# Fitting a minibinder to a streptococcal TlpA family reductase

A helical phenylalanine, sitting directly beside a second one, is the landmark of this site on a TlpA family protein disulfide reductase from Streptococcus. Nearby strands add more aromatic rings and several valines. A 76-residue minibinder meets this surface with three strands and its N-terminal loop.

Target sequence: MLTSNEGAQVQLSDYKFRPKVVVFWASWCPDCQKELPIIQRLYDKYQDKVDFFMVDIVDGERETLETSHQFLRNQGFTFPVYIDQDLQAFKFFDVKAIPTIFIVDKDGIVKQIYVEQGSEEILSKDLKQLIND

Starting binder: SKYAVLAVEVDAGGSEELRNEYERRFEEAIGEDAVILSSDPNRFLILPREEGLERIERTAEEVVEEIQREVEEASQ

Folding the sequences together gives this model.
């Protein structure tokens, strides 16, 4: 799909034409704790060619802004984190489990979804393919 | 049922008030058809369904352009 409008993009950068990784997670989630270091390595390697959106599902009970900030400080992750306050995105995308990883092409189309885990090898292959498209 | 992802970067110039105005205008314009998340500093993640992606992208771009014009006019 060709969906981008070249003349209407935002001012500061050319982010509109890059593959994207969107990850729904929470600090209390053991599978997320295993997956996030993998995502951090992919971020370190691909951040100049792929946009990463690490979406923390914050319900205000099990995951709060405080638990999120404490976890991120303790882990030392450097990828950008987005707060899904009251699980709005989680519910809108009908996500059923975490972690859930969306692999998105440069046109904004979801090409792959990995539920509860994705290996570094599989994810890296997906990203390499989307970068070369 | 398919989902899509749009990333939008705006120039809020470090102004929390202007960033909040972008968020409010996105919510008003597309909030019934997409979820909008923001992060520091000037980036928005907009999550529409795939069948609405082109319309949502165009509408978001129009909001950005409108706000940019308003900011430029106010600086004169």
């Amino acid at each position: 799909m060709l969906t981008s409008n070249e003349g209407a993009q935002v001012q500061l950068s050319d982010y509109k034409f890059r593959p994207k990784v969107v990850v729904f997670w929470a600090s209390w989630c053991p599978d997320c704790q295993k997956e996030l270091p993998i995502i951090q390595r992919l971020y370190d390697k691909y951040q100049d060619k792929v946009d990463f959106f690490m979406v923390d599902i914050v319900d205000g009970e099990r995951e709060t802004l405080e638990t999120s900030h404490q976890f991120l400080r303790n882990q030392g992750f450097t990828f950008p984190v987005y707060i899904d306050q009251d699980l709005q995105a989680f519910k809108f995308f009908d996500v059923k489990a975490i972690p859930t990883i969306f692999i998105v092409d440069k046109d904004g189309i979801v090409k792959q979804i990995y539920v509860e885990q994705g290996s570094e090898e599989i994810l890296s292959k997906d990203l390499k393919q989307l970068i070369n498209d | 049922s398919k989902y899509a992802v749009l990333a939008v970067e705006v120039d809020a110039g470090g102004s929390e008030e202007l960033r909040n105005e972008y968020e409010r205008r996105f919510e008003e314009a597309i909030g019934e058809d997409a979820v909008i998340l923001s992060s520091d500093p000037n980036r928005f993640l907009i999550l529409p369904r795939e069948e609405g992606l082109e319309r949502i992208e165009r509408t978001a771009e129009e909001v950005v352009e409108e706000i940019q014009r308003e900011v430029e006019e106010a600086s004169q």

That landmark is the target's Phe93. All structures and outcomes here are computed rather than measured, so even a convincing effect on binding remains a prediction. Each candidate is built from the current lead, meaning the best design so far, and compared with it.

## The strand face

A7Y, in the binder's first strand, ranks worse than the starting design. Ala7 rests against target Phe53, whereas the tyrosine variant cannot be placed reliably on the target. A space that suits a methyl group may be too tight for a ring.

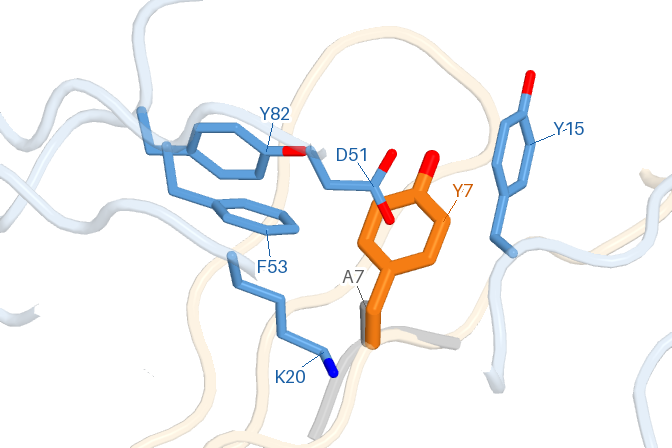
A7Y overlaid on the earlier pose near target Tyr15, Lys20 and Phe53, with the old side chain gray, the new one orange and target residues blue. Only one of the repeated predictions is pictured each time, with dashes for its possible hydrogen bonds; the discussion ignores those that don't recur across predictions.

Combining L45W in the third strand with E50M in the following loop gives a large predicted loss. In the current lead, Leu45 lies against target Phe53 and Tyr82, and Glu50 touches target Ile109. The candidate has no dependable pose. Crowding by tryptophan is plausible, but the two mutations cannot be separated.

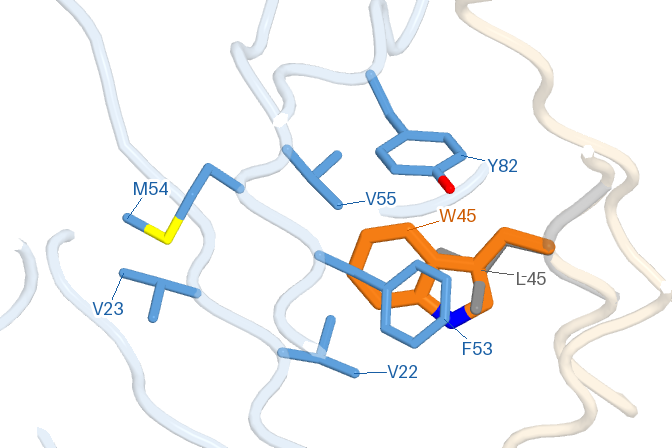
L45W overlaid on the earlier pose, among target Val22, Phe53, Val55 and Tyr82.

R43Q, also in the third strand, leaves the ranking about level. Arg43 forms a salt bridge with target Asp51, hydrogen bonds to Tyr15 and leans on the nearby rings. Glutamine gives up the salt bridge and packing but hydrogen bonds to Tyr15 and Tyr82, while binder Tyr3 gains hydrogen bonds to the target backbone. These changes may offset each other, and the starting design stays.

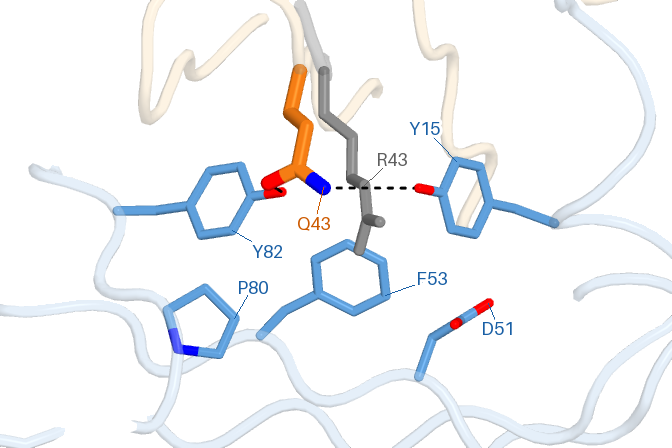
R43Q beside target Tyr15, Asp51 and Tyr82.

L37F with N42F, in the second and third strands, is computed to be roughly neutral. Phe37 keeps leucine's contacts with target Val55 and Tyr82 and also reaches Asp84 and Gln88 as the pose shifts. Binder position 42 has no lasting target contact either way. The wider reach brings no evident advantage, and neither mutation is kept.

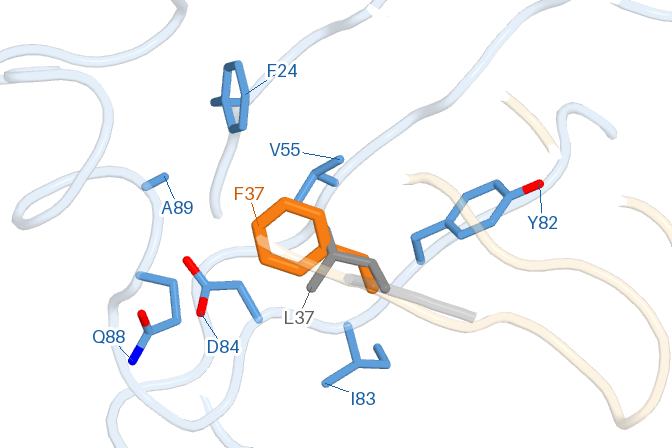
L37F among target Val55, Tyr82, Asp84 and Gln88.

## The N-terminal loop and the patch around target Phe93

Y3K in the N-terminal loop, together with V64I in the second helix, ranks better. Tyr3 simply rests on target Phe93. Lys3 keeps that contact, extends to target Phe102 and Val110, hydrogen bonds to the Phe93 backbone, and pairs its own backbone with that of Val110. Lysine may suit this spot because its flexible hydrocarbon stem can lie along nonpolar groups while its tip stays in polar surroundings.

Binder position 64 only grazes the target, at Val10 before and Leu12 after. Lys3 has the more visible role, though this candidate does not isolate it. Both mutations enter the current lead.

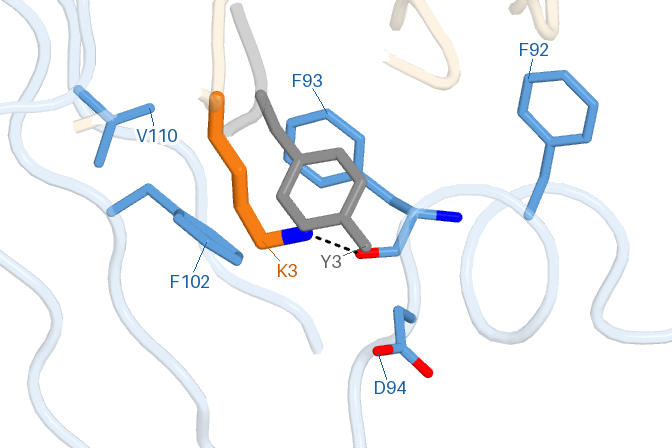
Y3K beside target Phe93, Phe102 and Val110.

V5W, further along the loop, is expected to hurt. Val5 nestles against target Val22, Phe93 and Val104 and makes a backbone hydrogen bond with Gly108. Tryptophan adds contact with target Lys20 and Phe53, but the pose moves, the Gly108 bond disappears, and binder Lys3 loses Phe93 and Phe102. The extra bulk seems to unseat the loop.

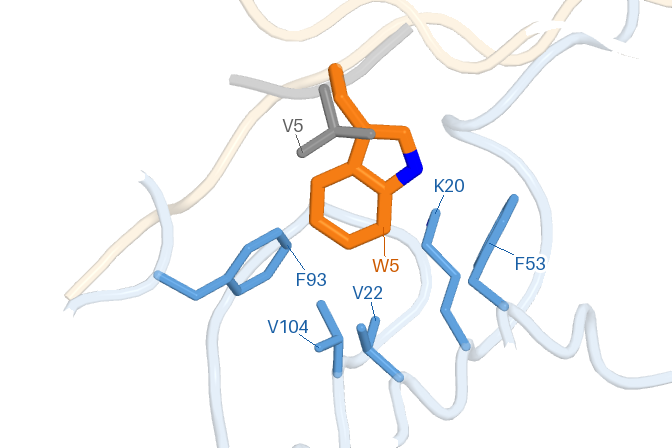
V5W near target Lys20, Val22, Phe53, Phe93 and Val104, with the old binder overlaid on the new pose.

In the third strand, L47E is predicted to destabilize the complex severely. Leu47 covers target Ala89 and Phe93, and with glutamate no trustworthy arrangement emerges. The likely cost is stripping water from a carboxylate to press it against a nonpolar patch.

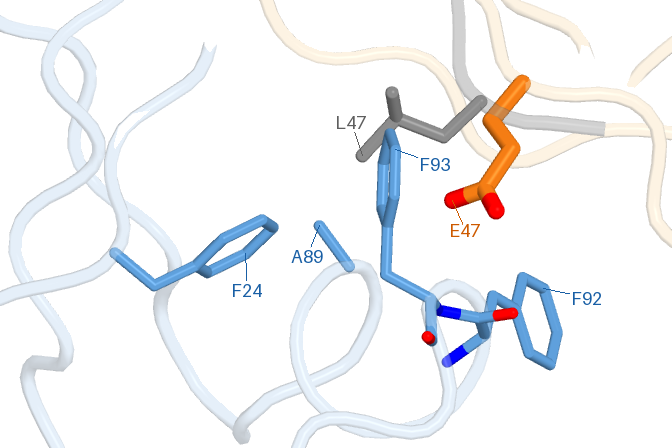
L47E among target Phe24, Ala89, Phe92 and Phe93.

K3F ranks far worse. Phenylalanine still touches target Phe93, Phe102 and Val110, but the hydrogen bonds to the Phe93 and Val110 backbones are gone, and binder Val5 loses target Val22. This suggests that nonpolar contact with the same neighbors cannot replace what lysine provides.

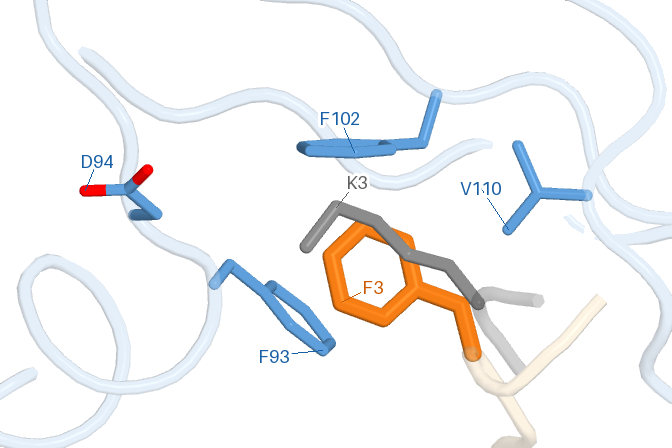
K3F beside target Phe93, Asp94, Phe102 and Val110.

V35I, in the second strand, is computed to be unfavorable. Val35 fits against the target helix at Gln88, Ala89 and Phe92. Isoleucine loses Ala89, the binder shifts, and its Lys3 gives up both its hydrogen bonding and its contact with target Phe102. One extra carbon appears enough to disturb another part of the interface.

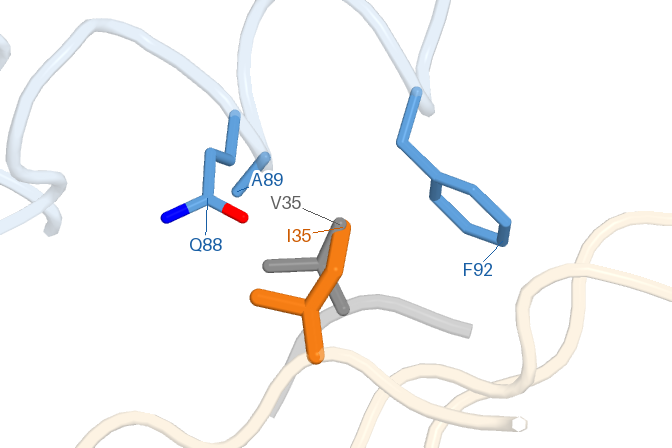
V35I against target Gln88, Ala89 and Phe92.

Back in the loop, V5Y brings a large predicted loss. No reliable pose replaces the one in which valine meets target Val22, Phe93 and Val104. Taken with the tryptophan result, this suggests that large aromatics fit poorly at binder position 5.

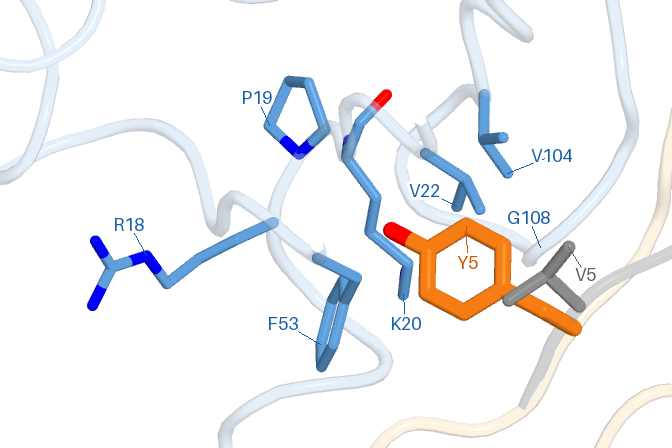
V5Y overlaid on the earlier pose, near target Lys20, Val22, Val104 and Gly108.

## Along target Tyr82

S39Y, in the second strand, is expected to hurt badly. Ser39 hydrogen bonds to the backbone of target Val81 and sits against Tyr82, while the candidate's placement is uncertain. Tyrosine also carries a hydroxyl, but holds it much farther from the main chain, probably too far to recreate this close approach.

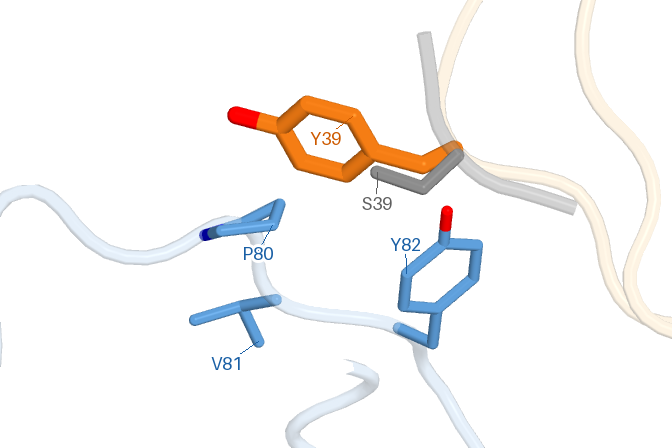
S39Y beside target Pro80, Val81 and Tyr82.

The pair A34I and L45F ranks far below the current lead. Ala34, in the second strand, only brushes target Phe92, while Leu45 contacts target Phe53 and Tyr82. There is no credible pose to inspect, and either enlargement could be responsible. Both aromatic replacements of Leu45 have fared poorly, but each came with another mutation.

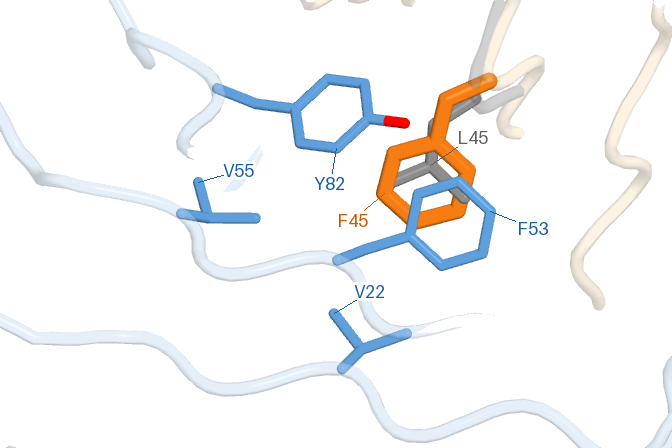
L45F among target Val22, Phe53, Val55 and Tyr82.

S39L plus Q68E is computed to be strongly unfavorable. Leucine lacks the hydroxyl that serine can offer the target's Val81 backbone, and the candidate finds no well-defined position. Gln68, in the binder's second helix, has no persistent target contact in the current lead. Given the tyrosine result, losing the small serine is the likelier cause, although Q68E may contribute.

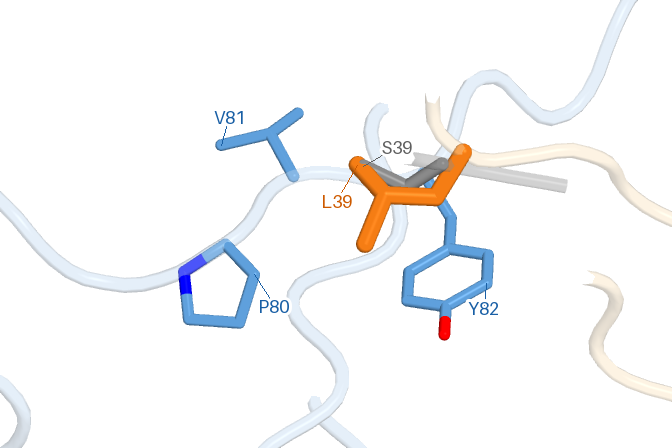
S39L next to target Pro80, Val81 and Tyr82.

## Across the loop and sheet

With K3A, the predicted loss is large. Alanine retains contact with target Phe93 but loses lysine's hydrogen bonds and its reach to Phe102 and Val110. Binder Val5 also lets go of target Val22, Val104 and Gly108. Since both alanine and phenylalanine fall well short, lysine's combination of length and polarity probably helps position the loop.

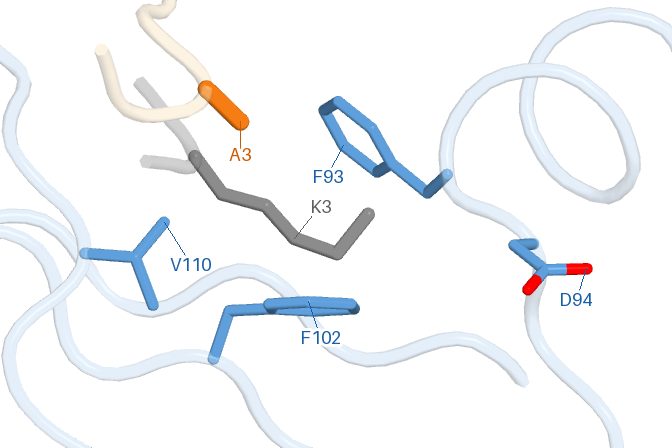
K3A near target Phe93, Phe102 and Val110.

L37F paired with the loop mutation R49E ranks about the same as the current lead. Phe37 trades target Val55 and Tyr82 for Ile83, Asp84 and Ala89, and binder residue 49 touches target Phe92 with either charge. Binder Lys3 loses its hydrogen bonds here without a net penalty, so those bonds alone cannot explain the rankings. Neither mutation is carried forward.

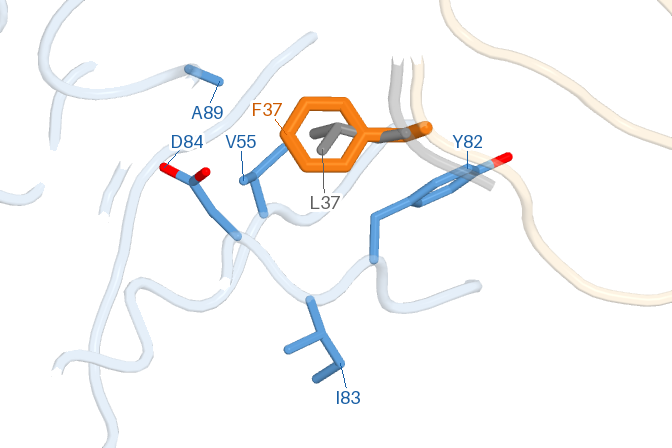
L37F with target Val55, Tyr82, Ile83, Asp84 and Ala89.

E9V, in the first strand, is predicted to destabilize the complex. Glu9 both lies against target Tyr15 and hydrogen bonds to it, whereas valine keeps only the packing. A plausible reason is that valine can meet the tyrosine ring but offers nothing to its hydroxyl.

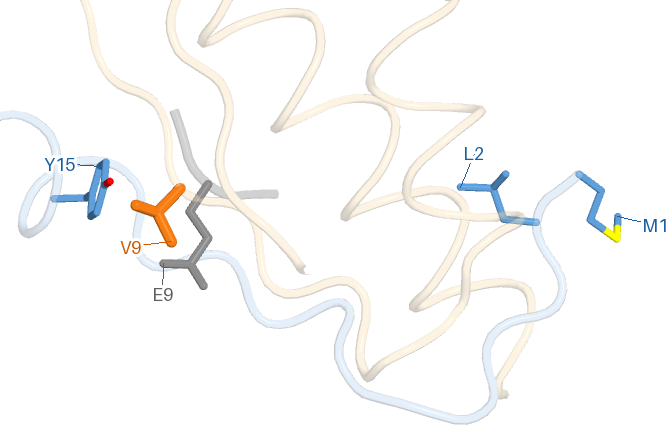
E9V near target Met1, Leu2 and Tyr15.

A34G, in the second strand, gives a large predicted gain and joins the current lead. Glycine, like alanine, only skims target Phe92. Elsewhere, binder Arg43 gains a salt bridge with target Asp51 and binder Leu45 reaches target Val22. Meanwhile, binder Val5 loses Val22, and Glu9 and Arg43 lose their hydrogen bonds to target Tyr15. The local contacts do not explain so large a change. Removing the methyl group may let the sheet settle differently.

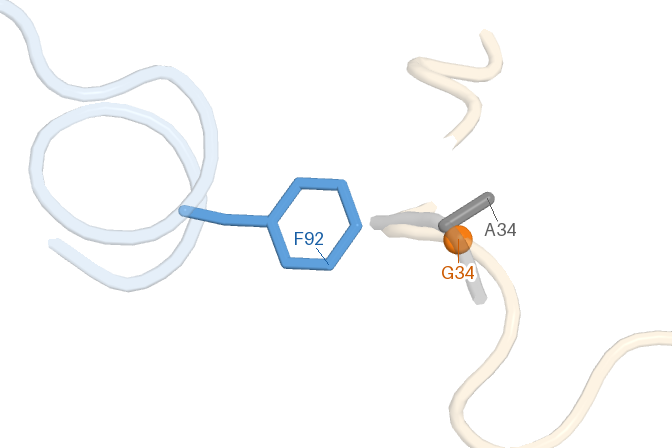
A34G beside target Phe92.

## The whole interface

The best design overall carries Y3K, A34G and V64I. It ranks far better than the start, and its interface is predicted with confidence.

Final binder: SKKAVLAVEVDAGGSEELRNEYERRFEEAIGEDGVILSSDPNRFLILPREEGLERIERTAEEVIEEIQREVEEASQ

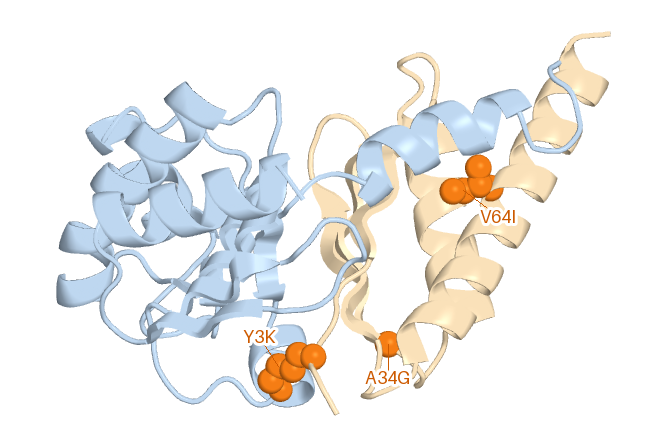
The final complex, with the target pale blue, the binder pale orange and the side chains that differ from the start as orange spheres.

The predictions favor a binder that meets this target's aromatic surface with small or medium aliphatic side chains. Binder Val5 sits against target Phe93 and Val104, Ala7 and Leu45 against target Phe53, and Val35 and Leu47 against the target helix bearing Ala89 and Phe92. Binder position 37 accepts leucine or, in the combinations tried, phenylalanine. At position 34, glycine is strongly favored over alanine.

Around that core, the favored polar residues are a long, flexible Lys3 by target Phe93 and Val110 and a small Ser39 at the target's Val81 backbone. Binder Glu9 is preferred to valine beside target Tyr15, although its hydrogen bond is absent from the final model. Position 43 tolerates arginine or glutamine in the starting design.

The predictions argue against aromatics at binder positions 5, 7 and 39, phenylalanine or alanine at 3, isoleucine at 35 and a negative charge at 47. Aromatics at 45 are also suspect, on less direct evidence. On this surface, they favor a close fit over added bulk.